# Side-chain replacements in a minibinder against a bacterial transporter

The binder covered a broad β-sheet surface of a bacterial transporter, rich in aromatic residues, methionines and threonines and bordered by loops and short helices bearing acidic side chains. All structures and outcomes described here came from computation, not measurement.

Target sequence, possibly a single domain: MKALSLLFLALTLAAPARAWQPGDHELLTMPTAWTMDQGSSYFTDYELFFLNYSYGVTPRTHVGVFTMFPIVSEFINTVSLGVKQNWLDGEKVDGALWGTYTPDGGMFTLGNVFSIGEPSKSLHVGACAVMGLNDSNNHTEWVGMVGYRGDLSEKGSLLFEYYNSSSMLDDGFNGMVNLGYRFRLQTVSVDFGGIRPLADTGDLLFVPYLKATLYFGGNP

Starting 85-residue binder: MEKFAGIFDDAFVYLIKMAKKRGNKEAAEILKKGRKEFLEAFNVPIDESRENKEPTKEDKRKVIKAYQVHKPFFKALMGWIMLNN

Backbone model:
């Protein structure tokens, strides 16, 4: 037991060998298995209305605060708390558990993601469960996700995501696709693209998407 | 179609109720227009009377769940509606 505990502690305290660029810790919307460096942080603004701040607590653990700001600014009571724990730091495959808790609504999320390859060219596969703590029926929603990042240049990346959920499958949906482009500067990245349901939605081709990430205190 | 659209319609209704409760008429009208356009795209009839009730805790839980399950589409849709009114 003591030797196993020391091994887990050593795994959580080991410093990552990689230099991260703005946006490396997420695709467009899904997480990667890559945690923020200890003592560094990033801030993400989605569509001006959804904010995320994540901070590295250990080399393989980061925590986050997420908030939903619809156009009515008094909506701050929808704050969510998050954690991501890298538990696999392999040569070609990394793995992380992640979870969120939203006190205002009793909503809990727990998931895992595998990231295969390097930030410049990588495949990501994940799944999560969304659970309502205040729901007497304990309605669990499952979400599966796959993503790809391929760098086209030093500053530009192609991003692709697909996801589906238990409720979409029940409703006869074939899922959702998201295709985007990431432009990176020294401490900032901007993603833009579109998301489209894989269902007959009449004239709706896609919904545009915009995300900006600021990186603080990262080691170049 | 109806269940998927209904998840987001519940979110629209809650946000409209909150905008009205807080006296933000401009936000309420933007959200009402977006709700109508969204439901028309999914061929779902709209019940405008739902917008006139008081917001509840259950309404809020539905929005939070919709966000957590459909993070990509939820963010994109809400942003598009607010920026393209």
């Amino acid at each position: 037991m003591k030797a196993l505990s020391l091994l887990f502690l050593a795994l959580t305290l080991a410093a990552p060998a990689r230099a991260w660029q703005p946006g490396d810790h997420e695709l467009l919307t899904m997480p990667t298995a890559w945690t923020m460096d200890q003592g560094s942080s990033y801030f993400t603004d989605y569509e001006l209305f959804f904010l995320n701040y994540s901070y590295g607590v250990t080399p393989r653990t980061h925590v986050g605060v997420f908030t939903m700001f619809p156009i009515v600014s008094e909506f701050i009571n929808t704050v969510s708390l998050g954690v991501k724990q890298n538990w696999l730091d392999g040569e070609k495959v990394d793995g992380a558990l992640w979870g969120t808790y939203t006190p205002d609504g009793g909503m809990f999320t727990l998931g895992n993601v595998f990231s295969i390859g390097e930030p410049s060219k990588s495949l990501h596969v994940g799944a999560c469960a969304v659970m309502g703590l205040n729901d007497s029926n304990n309605h669990t929603e499952w979400v599966g996700m796959v993503g790809y990042r391929g760098d086209l240049s030093e500053k530009g990346s192609l991003l692709f995501e697909y996801y589906n959920s238990s409720s979409m499958l029940d409703d006869g949906f074939n899922g959702m696709v998201n295709l985007g482009y990431r432009f990176r500067l020294q401490t900032v990245s901007v993603d833009f693209g579109g998301i489209r349901p894989l269902a007959d939605t009449g004239d709706l081709l896609f919904v545009p998407y915009l995300k900006a990430t600021l990186y603080f205190g990262g080691n170049p | 179609m109806e269940k998927f659209a209904g998840i987001f319609d519940d979110a629209f209704v809650y946000l409209i109720k909150m905008a009205k409760k807080r006296g933000n008429k401009e936000a309420a009208e933007i959200l009402k227009k977006g709700r109508k356009e969204f439901l028309e795209a999914f061929n779902v009839p709209i019940d405008e009377s739902r917008e006139n009730k008081e917001p509840t805790k259950e309404d809020k839980r539905k929005v939070i769940k919709a966000y957590q399950v459909h993070k990509p589409f939820f963010k994109a849709l809400m942003g598009w509606i607010m920026l393209n009114n």

Each mutant was made from and compared with the baseline, the best design at that point.

## Helices 4 and 5 across the sheet

The first mutant, K60→P + K75→R, replaced a binder loop lysine that formed a salt bridge with target D104 and a helix 5 lysine lying against target Y46 and F50. It ranked worse. The binder could not be placed reliably, leaving the new contacts unknown; proline may have cost the salt bridge or constrained the loop.

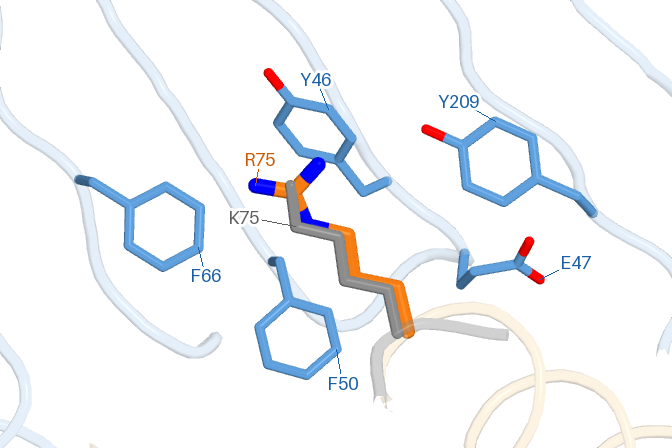
K75→R near target Y46 and F50, with the old side chain gray, the new one orange and target residues blue. Only one of the repeated predictions is pictured each time, with dashes for its possible hydrogen bonds; a bond that most other predictions lack is treated as absent in the text.

In I64→S + G79→F, the original helix 4 isoleucine touched target T102 and M107, while the helix 5 glycine grazed target E47 and F49. Predicted binding was weaker. No dependable arrangement emerged, but serine plausibly gave up packing, and phenylalanine may have lacked room.

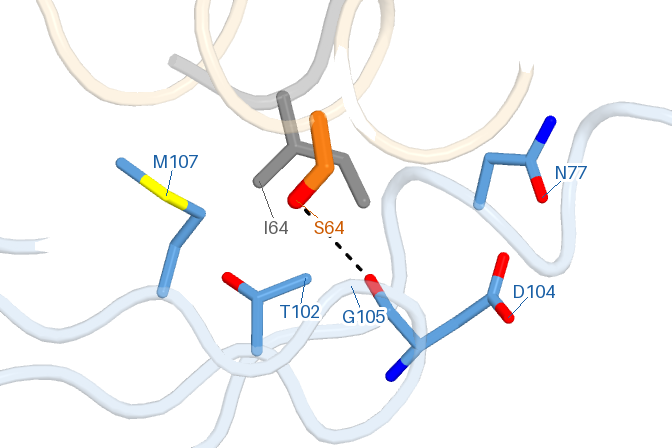
I64→S beside target T102 and M107.

A41→H + H70→M changed a helix 2 alanine near target T201 and G202 and the histidine between helices 4 and 5, which hydrogen-bonded to target Y163 and touched M168. The pair was predicted to impair binding. Its placement was uncertain, although methionine's inability to reproduce that hydrogen bond offered one explanation.

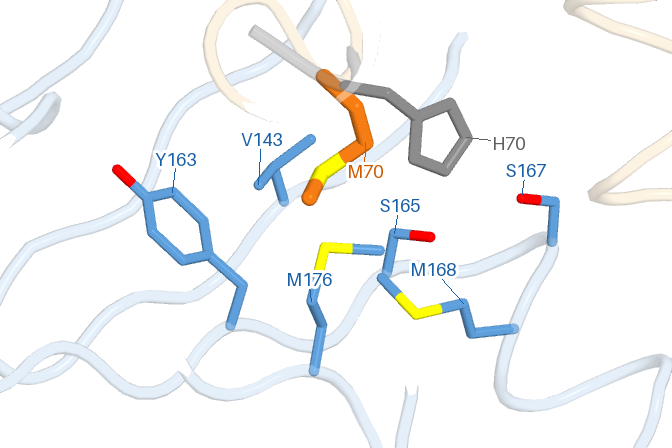
H70→M beside target Y163 and M168.

K75→L alone exchanged the lysine against target Y46 and F50 for an uncharged side chain. Predicted affinity was essentially unchanged, and the starting design remained the baseline. Leucine touched the same two rings, suggesting that this contact depended on lysine's hydrocarbon stem more than its charge.

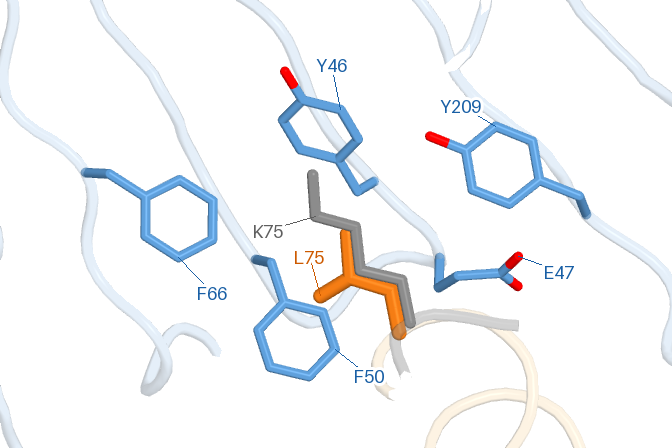
K75→L with target Y46, F50 and Y209.

Y14→E + P72→L altered a helix 1 tyrosine that brushed target F75 and a proline, early in helix 5, nestled among target T29, Y163 and I195. Predicted affinity fell. The complex was too uncertain to inspect; leucine may have fitted the proline's niche poorly, though the glutamate could also have contributed.

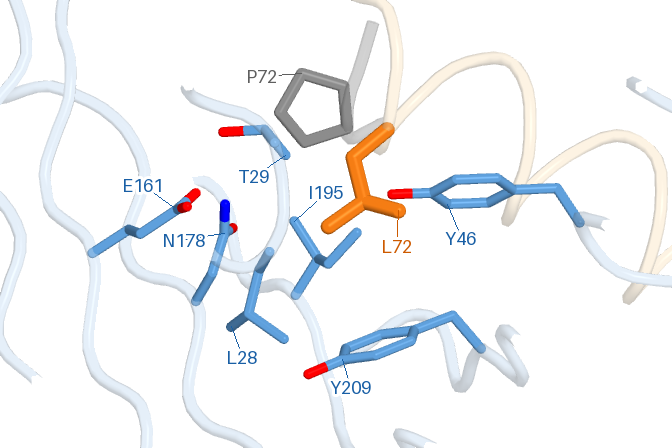
P72→L among target T29, Y46 and I195.

F73→I + K75→S + A76→P lay entirely in helix 5. Binder F73 had contacted target M176, I195, P197 and V207, the lysine target Y46 and F50, and the alanine target V207. The combination was expected to hurt. It yielded no reliable complex, perhaps because smaller side chains reduced nonpolar contact and proline disrupted the helix.

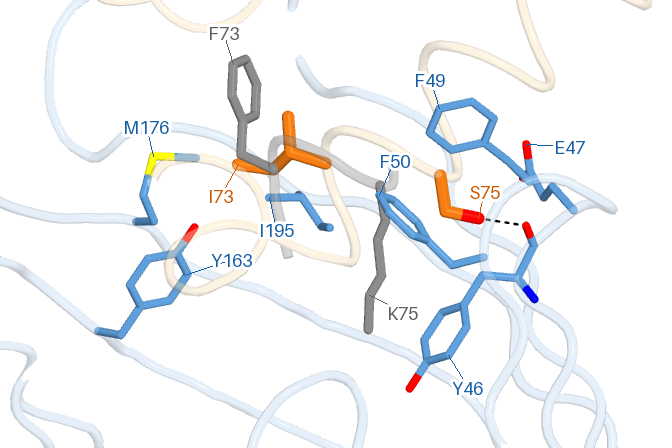
F73→I + K75→S near target Y46, F50, M176 and I195.

## The D104 loop and the aromatic surface

F42→Y + R61→G + I64→N replaced a helix 2 phenylalanine against target T201, a loop arginine against target G105 and N134, and the isoleucine against target T102 and M107. Predicted binding was stronger, and this mutant became the baseline.

Binder N64 retained the isoleucine's contacts and added hydrogen bonds to target S80 and T102. The backbone of binder G61 hydrogen-bonded to target D104, while the tyrosine only grazed target P197. Elsewhere, binder K3 gained a salt bridge to target D170, and binder K60 lost its own. Asparagine may have reached hydroxyls that the shorter serine could not, but no replacement was tested alone.

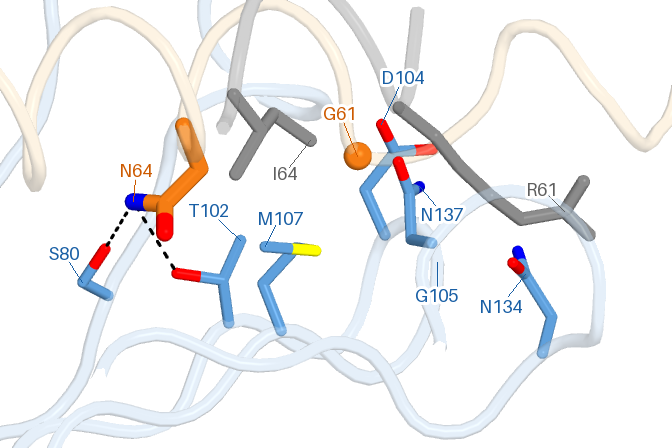
I64→N + R61→G with target S80, T102 and D104.

H70→I + L77→V + G79→R removed the histidine contacting target Y163 and M168, along with helix 5 residues marginally touching target V207 and E47, respectively. The mutant ranked far worse and could not be positioned with confidence. As with methionine at position 70, loss of the histidine's hydrogen bond was a possible cause, confounded by the accompanying replacements.

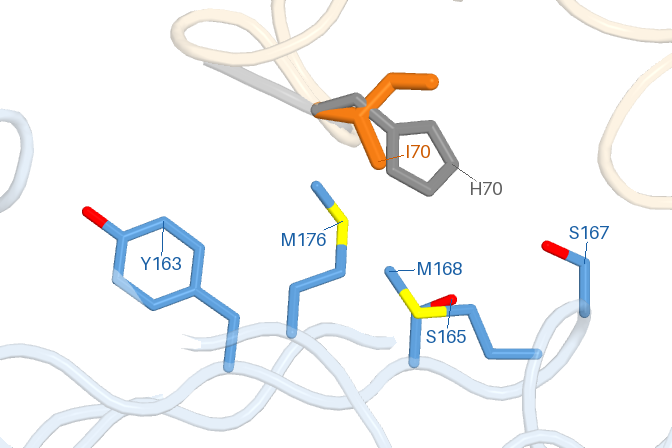
H70→I near target Y163, S167 and M168.

K75→I again changed only the lysine beside target Y46 and F50. It was predicted to improve binding and was carried forward. Isoleucine kept both contacts, and binder K71 gained a hydrogen bond to the backbone of target T29. A branched nonpolar side chain probably suited the rings, but the contacts did not explain why leucine, on the earlier baseline, had been neutral.

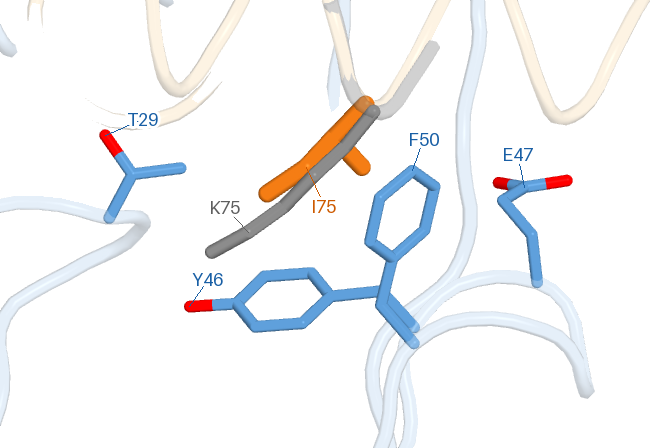
K75→I with target T29, Y46 and F50.

## The acidic rim and neighboring strands

In K3→R + Y42→F, the helix 1 lysine had paired with target D170 and made a backbone hydrogen bond to D171, while the tyrosine now rested on target L204. Predicted affinity rose, and both replacements entered the baseline.

Binder R3 kept the backbone bond, formed salt bridges with both target E141 and D170, and touched S167. The restored binder F42 met target F173, P197 and T201. Arginine's broad charged group may have suited the two carboxylates, and phenylalanine the largely nonpolar patch; their contributions were not separated.

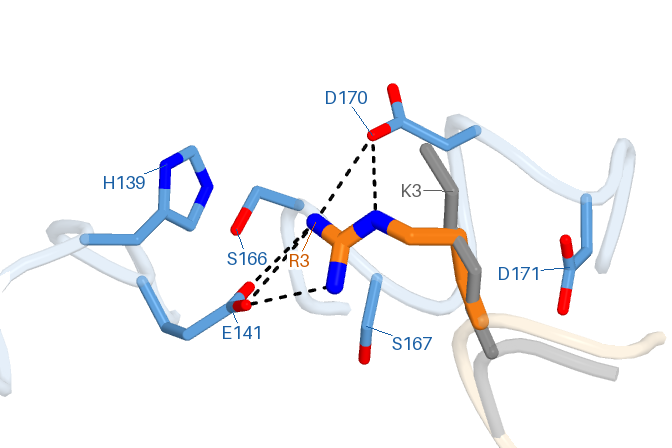
K3→R among target E141, S167 and D170.

K60→R + V69→Q changed a loop lysine whose backbone bonded to target N137 and a helix 4 valine against target V130 and E141. Predicted binding was much weaker. The arginine paired with target D104 and the glutamine kept valine's neighbors, but binder R3 lost target E141 and S167. The longer, polar glutamine may have disturbed that shared site.

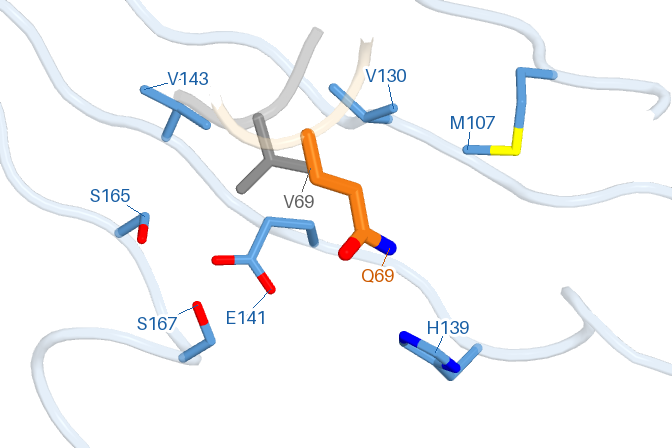
V69→Q near target V130, E141 and S167.

A19→S + I75→L replaced a helix 1 alanine touching target F75 and the isoleucine against target Y46 and F50. The mutant ranked about the same and was not retained. Serine made no stable contact, whereas leucine kept both rings and reached target Y209. Small effects may have cancelled, or both replacements may simply have been tolerated.

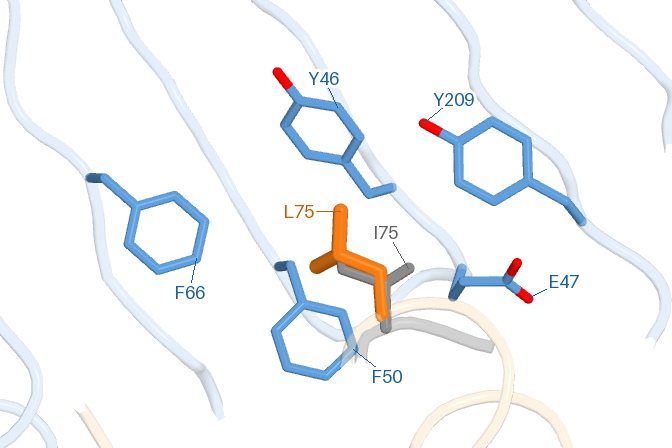
I75→L beside target Y46, F50 and Y209.

## Helix 1 and the start of helix 4

F4→L + K62→Y + G79→Y spanned three helices. Binder F4 had nestled against target M168, F173 and M176, the lysine had hydrogen-bonded to target N137 and the S136 backbone, and the glycine had skimmed target E47 and F50. Predicted affinity fell sharply. With no trustworthy placement, lost aromatic packing, lost hydrogen bonds and crowding at position 79 all remained possible causes.

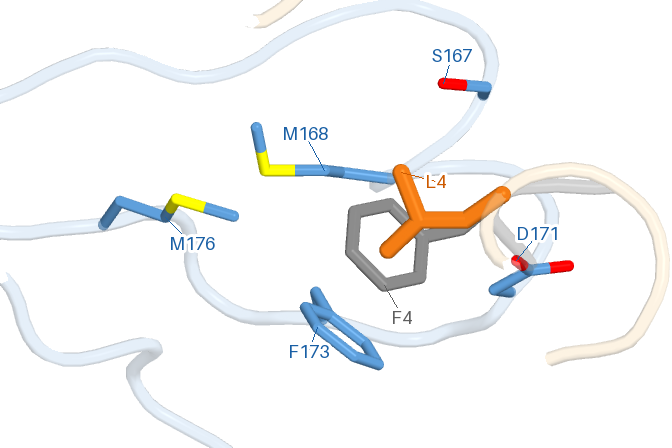
F4→L among target M168, F173 and M176.

R22→N + N64→R + K65→R replaced a helix 1 arginine contacting target F75 and the E74 backbone, the asparagine against target T102 and M107, and a lysine also touching M107. The set was expected to hurt substantially. The binder shifted: its N22 bonded to target S73, and its R64 and R65 paired with target D104 and E141, respectively. Binder R3 lost both salt bridges, suggesting that the new pairings displaced more useful ones.

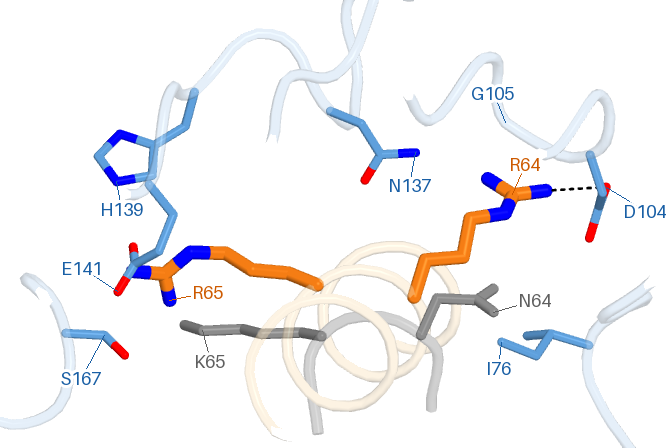
N64→R + K65→R near target D104 and E141, with the old binder overlaid on the new pose.

K62→E alone reversed the charge of the helix 4 lysine bonded to target S136 and N137. It was predicted to impair binding severely. Glutamate made no persistent contact, and binder R3 again lost both salt bridges, although binder R22 and K60 gained others. The lysine probably helped position the binder by donating hydrogen bonds, which glutamate's side chain could not do.

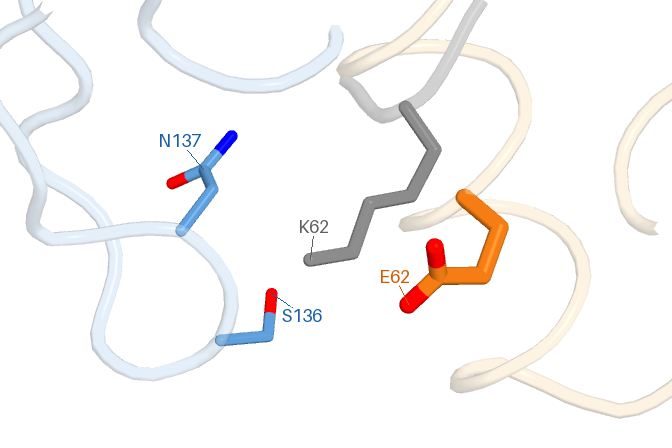
K62→E beside target S136 and N137.

## The complete interface

The best design carried K3→R + R61→G + I64→N + K75→I, with position 42 back to phenylalanine. It ranked far better than the start, and its interface was predicted with confidence. Binder N64 still touched target T102 and M107, although its earlier hydrogen bonds were no longer present.

Final sequence: MERFAGIFDDAFVYLIKMAKKRGNKEAAEILKKGRKEFLEAFNVPIDESRENKEPTKEDKGKVNKAYQVHKPFFIALMGWIMLNN

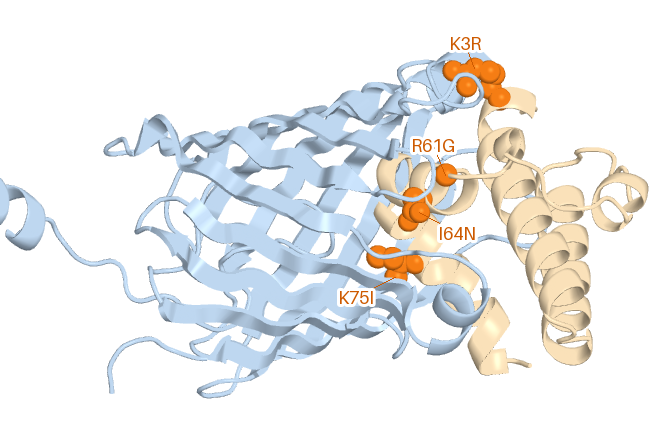
The final complex, with the target pale blue, the binder pale orange and side chains differing from the start as orange spheres.

The predictions favored a binder that covered the target's nonpolar surface with phenylalanines at 4, 42 and 73, compact V69 and P72, and a branched aliphatic residue at 75. Around these, they favored arginine at 3 facing the acidic rim, glycine at 61, asparagine at 64, and hydrogen-bonding K62 and H70. Only positions 62 and 75 were varied alone, so the other preferences remained tentative. The predictions argued most directly against an acidic residue at 62 and, less certainly, against bulk at 79, proline within helix 5 at 76, nonpolar residues at 70, and new salt bridges gained at the expense of those made by binder R3.